# Designing a minibinder against AF_0758

The starting design is a 92-residue minibinder that lays two helices and a strand against AF_0758, an uncharacterized protein from Archaeoglobus fulgidus. All structures and effects on binding here are computed, not measured, and reflect a prediction model's judgment of the interface.

Target sequence: NTMTEDMKRSVMSQSLEQSFKKIQYIIHSVSFGEVPSQAVEIELQGGTLTLDKSDPEFIVAFVNYTETNPSNLPCGRVPNSVPLCINLSTGRLYTACTHTGYNFSACTLNHTIGKIVYRYKDWFLTLEAGSVFSKYSNQDYSKLLYEPRILYNATLSTPGKRFLVMTIPLLDGELSIGGSGRFRFVLNEGNSNVSLISVSNLGQDFNDAYVILRGTENKDAWCRFFERSGDVFNTTLDDTKTSYRRCSNSENAMASIKLSNVHEIIVIFRQVLFST

Starting binder: SDRYEIRVRTNDPWEARYIALEIQFLAYEMGYEVTIVIEGDEVRIRFRGDPDELEEFLDAIRYIAQRFAYRLARELGKPVPEITVTVHTEDS

The two are predicted to dock like this:
Amino acid sequence: NTMTEDMKRSVMSQSLEQSFKKIQYIIHSVSFGEVPSQAVEIELQGGTLTLDKSDPEFIVAFVNYTETNPSNLPCGRVPNSVPLCINLSTGRLYTACTHTGYNFSACTLNHTIGKIVYRYKDWFLTLEAGSVFSKYSNQDYSKLLYEPRILYNATLSTPGKRFLVMTIPLLDGELSIGGSGRFRFVLNEGNSNVSLISVSNLGQDFNDAYVILRGTENKDAWCRFFERSGDVFNTTLDDTKTSYRRCSNSENAMASIKLSNVHEIIVIFRQVLFST
Amino acid sequence: SDRYEIRVRTNDPWEARYIALEIQFLAYEMGYEVTIVIEGDEVRIRFRGDPDELEEFLDAIRYIAQRFAYRLARELGKPVPEITVTVHTEDS
């Protein structure tokens, strides 16, 4: 007795999704320093698995809407940040600002964080920014399968202020495998950067803070995740100087959200290296 | 099912923030809904479950707290902090 083709696709997809959940866990275990390295075995079932180091970019930006020279911003308050001009409509970074609508001076934490992508025919699984997404090429939307390590459902006791902690893996190294059978790769510990930012005085030096994921194929799923977390993230998506965009027809494949009602932000970037 | 408040005492308010992230993710992975509040250097996790679920969650939290203390000491170049985990029943 053979399974129907629909049943075979269902078993395959469940198996690959569980493999990506294990990869997500292993990325965390290596990132958190529990082990320096760990091997992964995966059955690719005729698909391909590749590391793309070119996309996406993860940006945290502390913006001053009136300062025309980014170098005048006190970016020392944002450890490891760089004074740059950001276009809040596209997420692009420049050394100079013109303040032509969406271009603003900012202290930025910017990394190209990479992604791993499994592809089988019209089906894709992506791990990016510590999250796992499923997408079919004939659909305009993605499904968030496994959430990122972002603490967004917690408060400081008094006066009920909120804080945000984000751990973002930076994926590097080499991975390009495909075919049938069992394949093996290794994840290794890399470098880390920890940035601790108090946002309680933003109105003195910065008007707003933003989290931006640029170059993602999963912008709609990221946007739905941010909207579900609205107590921490500003769900009022448009104002005169900036916008959060519902992830639709943007040519830049960007998800962006203004941080609001947040007292403190901790961002941890942890490098994880793939090898075969 | 009973209401519990798990308290994780750290040595520094920044330690509390880091460990709260790990506890929230742990709760998510275990399928538990929790409410997290931080008071200074203490993480308070409100949890509803039966005693077996509580014991399982406590064991996991203690394990993570220990691993987190070692990581934090390494990252900051400081002595390994002492982290304690206690449980309190919220029902009066």

The binder's first helix sets W14, Y18 and L21 against a largely hydrophobic surface that includes target L151, V165, I266 and I268. Its second strand pairs, backbone to backbone, with target T155 and S157. Its second helix brings charged side chains to target F32, E34, E189 and R270. Each step mutates the best design so far, called the parent sequence.

1. What do the helix mutations E29S, A60S and Y70E do? Predicted affinity stays about level. None of these positions holds a steady contact with the target before or after, which probably explains it. The starting design remains the parent sequence.

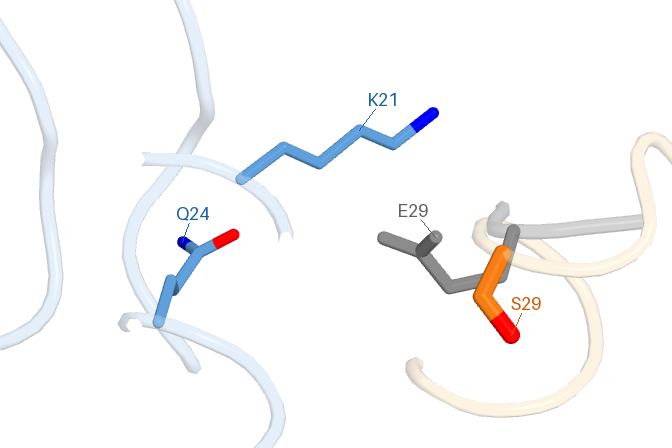
E29S near target K21 and Q24, with the old side chain gray, the new one orange and target residues blue. These views use one predicted model apiece and draw its polar contacts as dashes; some don't hold up in repeat predictions, and the text doesn't count them.

2. What about I36L and I38Q in the strand, with R71V and E75M in the second helix? The set is computed to be unfavorable and is dropped. The model cannot place this binder reliably, so only the old contacts offer clues: the isoleucines lay against target A154 and F163, R71 against target F32, and E75 paired with target R270. A polar glutamine beside F163, or the loss of that charge pair, may be costly.

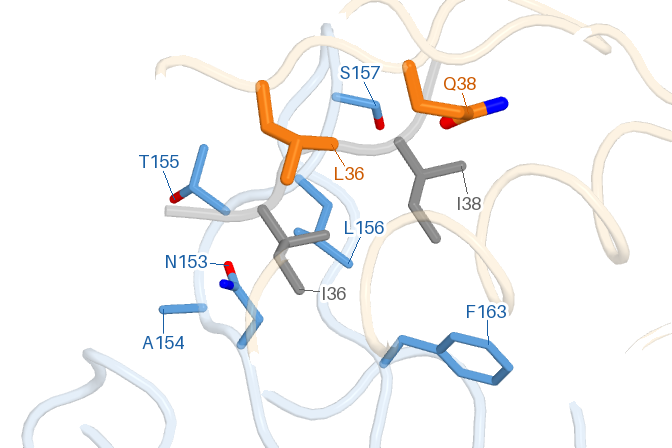
I38Q and I36L with target A154, T155, S157 and F163.

3. How does the binder fare with Y18W, I36F, I38L and R71V? It is predicted to bind about as tightly as before. W18 adds contact with target F32, F36 with L151 and N153, L38 with L156, and V71 with G33, while the strand pairing survives. More contact need not mean a better interface, and the parent sequence stands.

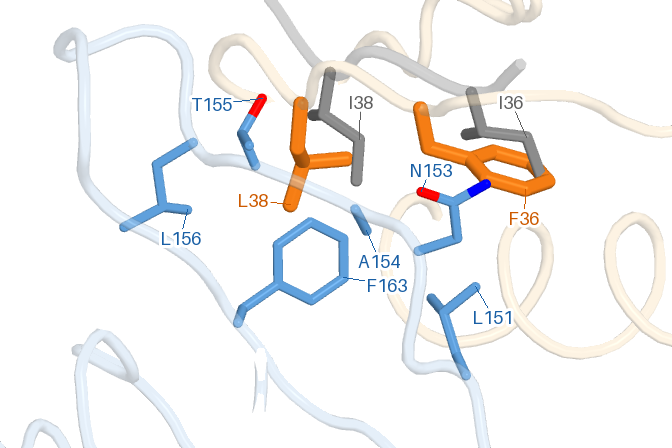
I38L and I36F with target L151, N153, L156 and F163.

4. What follows from Y18L, F25Y, Y70K, R74W and E75R? Predicted affinity increases greatly, and all are carried forward. Where F25 touched only target R149, binder Y25 also hydrogen-bonds to target Q24 and the E147 backbone, a plausible benefit of its hydroxyl. Position 75 trades a salt bridge with target R270 for one with E189, formerly the partner of binder R74, and bonds to the target backbone at S31 and F32. L18 still meets target I268, while K70 and W74 have no steady partner. No single mutation can claim the gain.

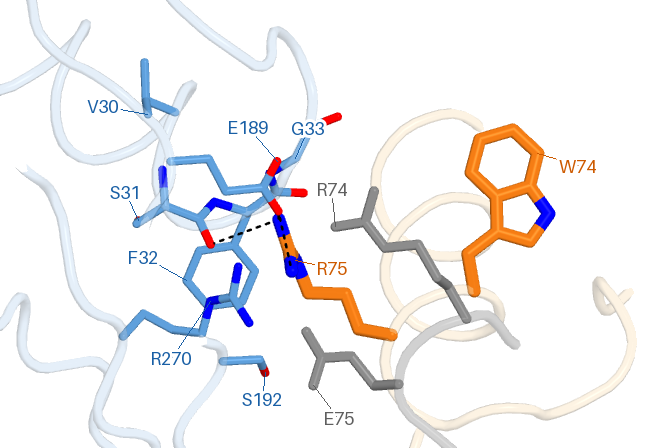
E75R and R74W with target S31, F32, E189 and R270.

5. What if two arginines are replaced, through R17I and R71Y? The binder is predicted to bind far more weakly, so both arginines stay. Position 17 loses its salt bridge to target E264, and position 71 moves from target G33 and E34 to V194. The whole binder shifts, pulling its L18 off target I268. The salt bridge may help hold the first helix in place, though this pair cannot prove it.

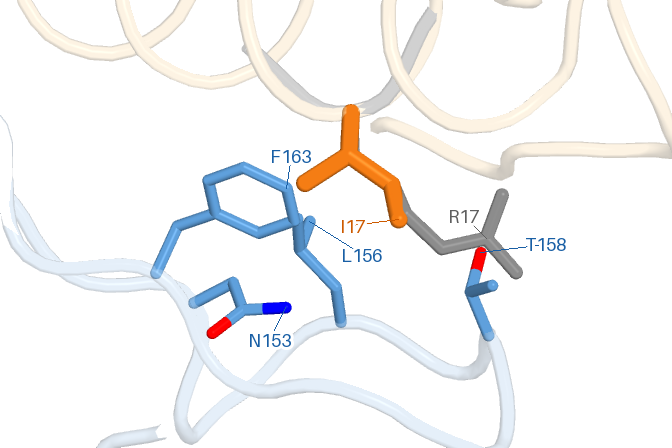
R17I, with the old binder laid onto the new pose, near target N153, T158 and F163.

6. Where do E15A, R75Y and the loop mutation V80T lead? They are computed to be roughly neutral and are not kept. Y75 rests against target V194 and R270 but gives up arginine's salt bridge and backbone bonds, perhaps an even trade. Binder positions 15 and 80 make no lasting contact either way.

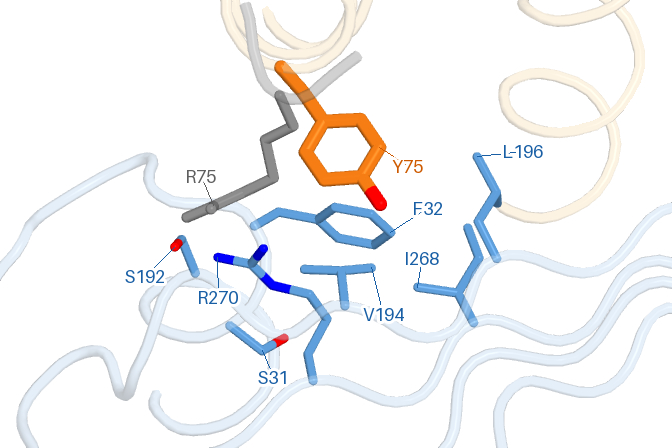
R75Y with target S31, F32, V194 and R270.

7. How do W14L and Y25F affect the first helix? They are predicted to impair binding severely, and the parent sequence is retained. Tryptophan spanned target L196, I266 and I268, whereas the smaller leucine reaches only I266. Phenylalanine loses the hydrogen bonds to target Q24 and E147. Either loss, or both, could be responsible.

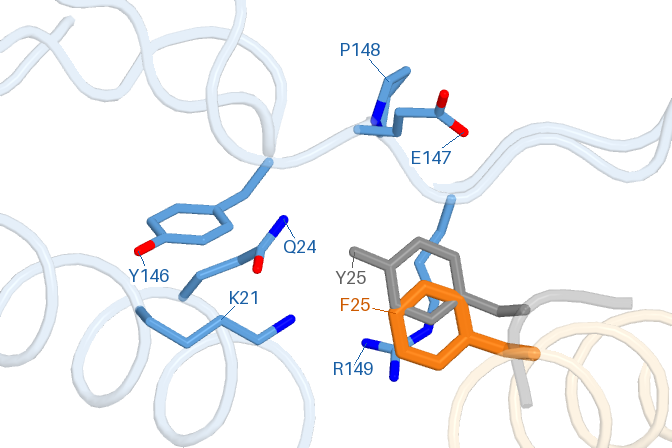
Y25F with target Q24, E147, P148 and R149.

8. And if W14L comes with L21F and T35E instead? Predicted affinity decreases sharply, no dependable binding arrangement emerges, and the set is discarded. Binder T35 only grazed target N153, but L21 nestled among target R149 to L151 and V165 to T167. A phenyl ring may be too bulky there, although W14L could also account for the drop.

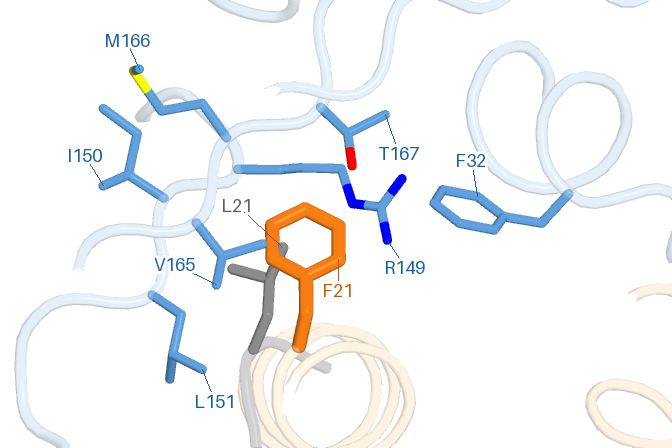
L21F with target R149, I150, L151, V165, M166 and T167.

9. What comes of Q24W and R67K? The pair is computed to be favorable and enters the parent sequence. Binder W24 keeps glutamine's hydrogen bond to the target's I150 backbone, loses those to Y152 and N153, and lies across L151 to N153. K67 keeps the salt bridge to target E34 and also rests against it. Broader packing at either site may explain the gain.

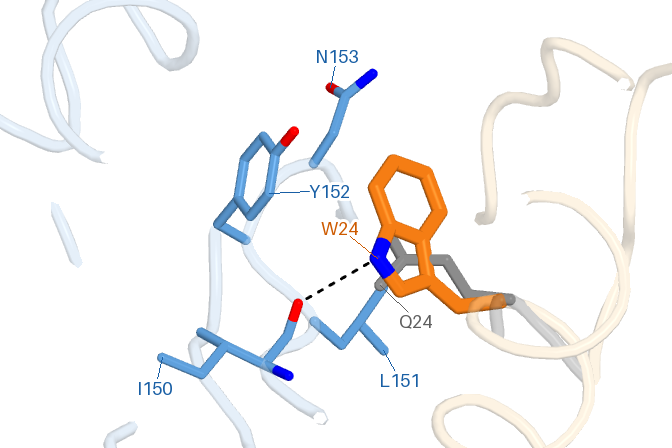
Q24W with target I150, L151, Y152 and N153.

10. What happens when E15L accompanies the reversals W24Q and K67R? This variant is predicted to bind more weakly and is set aside. Binder Q24 regains its backbone bonds but covers less of the target, R67 still pairs with target E34, and L15 finds no steady partner. The result is consistent with undoing the previous step.

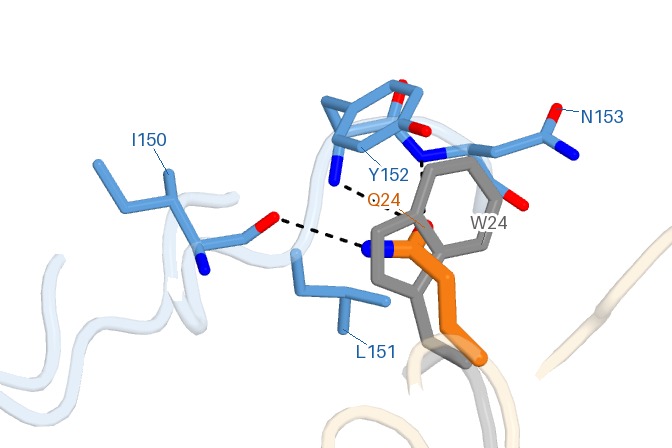
W24Q with target I150, L151, Y152 and N153.

11. And what if E15L and W24Q come with R75Y? Predicted affinity increases, giving a new parent sequence. R75 had by now kept only its bridge to target E189, whereas Y75 sits among target F32, V194, I268 and R270 and hydrogen-bonds to R270 and the S31 backbone. Binder Q24 bonds to the target backbone at I150, Y152 and N153, and L15 remains unengaged. Tyrosine's fuller fit is a plausible cause, but R75Y brought no net gain in step 6, so its companions may matter.

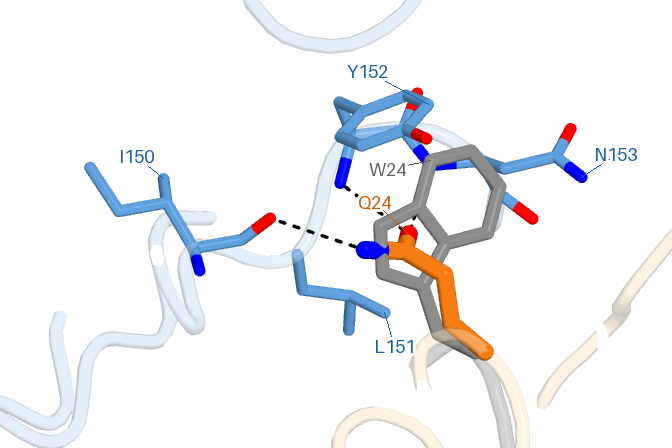
W24Q beside the target stretch from I150 to N153.

12. What do K67R and V80T do in this setting? Predicted binding is essentially unchanged, and neither is adopted. Position 67 exchanges a hydrogen bond with target S29 for a backbone bond with E34, while binder K70 loses its salt bridge to that glutamate. These shifts may cancel, and T80 adds no steady contact.

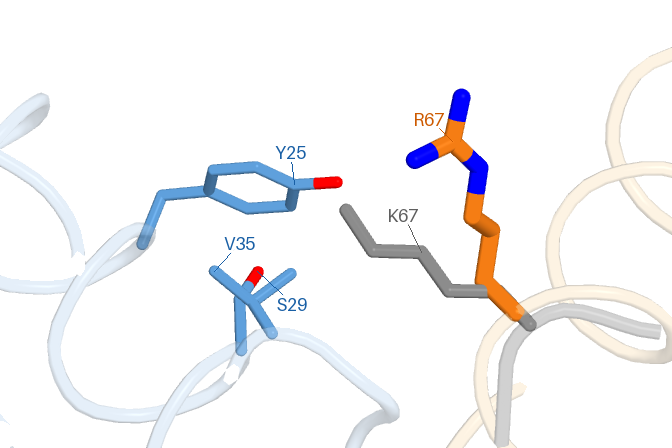
K67R with target Y25, S29 and V35.

13. How does the second helix take F68Y and Y75W? Together they are predicted to impair binding, so the parent sequence holds. Y68 gains a hydrogen bond to target E34 but leaves H28, S29 and G33. W75 loses tyrosine's hydrogen bonds and its contact with target V194. The larger side chains seem to fit less well around target F32, though their effects cannot be separated.

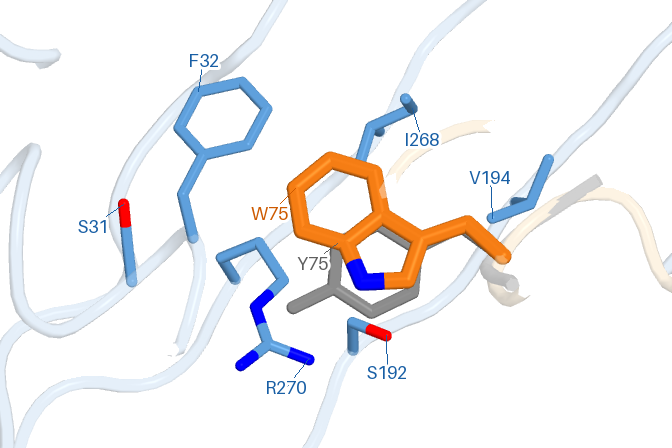
Y75W with target S31, F32, V194, I268 and R270.

14. What does L21D do by itself? It is computed to be strongly unfavorable and is not kept. The model no longer settles on a trustworthy placement. Leucine filled a largely nonpolar site that includes target I150, L151 and V165. Aspartate would remove that packing and bury a charge, probably at a cost that nearby target R149 cannot repay.

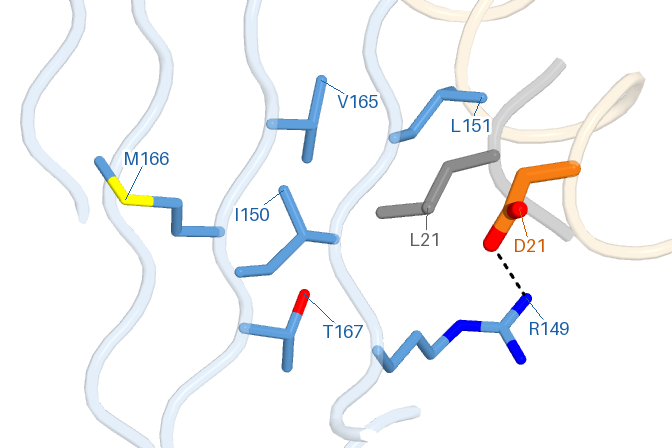
L21D with target R149, I150, L151, V165, M166 and T167.

The best design is the one from step 11, predicted to bind far more tightly than the start, with a confidently modelled interface. It carries E15L, Y18L, F25Y, R67K, Y70K, R74W and E75Y.

Final binder: SDRYEIRVRTNDPWLARLIALEIQYLAYEMGYEVTIVIEGDEVRIRFRGDPDELEEFLDAIRYIAQKFAKRLAWYLGKPVPEITVTVHTEDS

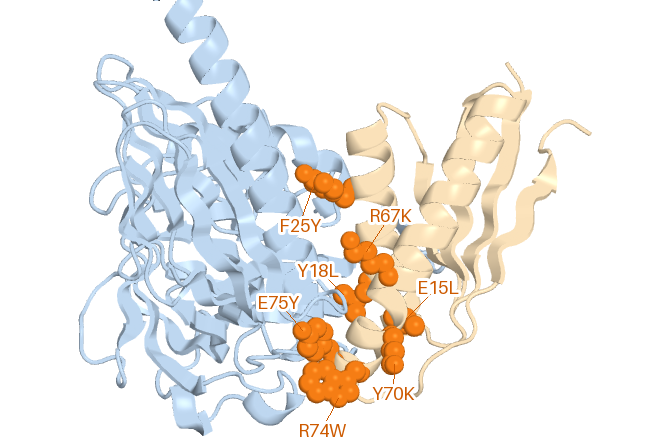
The final complex, with the target pale blue, the binder pale orange and side chains that differ from the start as orange spheres.

So what does this target want from a binder? On the first helix, the predictions favor leucine at 21, the only position tested alone. Evidence from combined mutations supports a large aromatic at 14, arginine at 17 facing target E264, and a hydrogen-bonding tyrosine at 25. Binder position 24 can take glutamine or tryptophan, depending on context.

On the strand, the predictions favor hydrophobic residues at 36 and 38 with the backbone pairing intact. On the second helix, they favor phenylalanine at 68 and tyrosine at 75 around target F32, with lysine at 67, or arginine in some settings. They argue most directly against aspartate at 21, and also against combinations that shrink 14, remove the charge at 17 or the hydroxyl at 25, make 38 polar, or enlarge 21, or 68 and 75 together.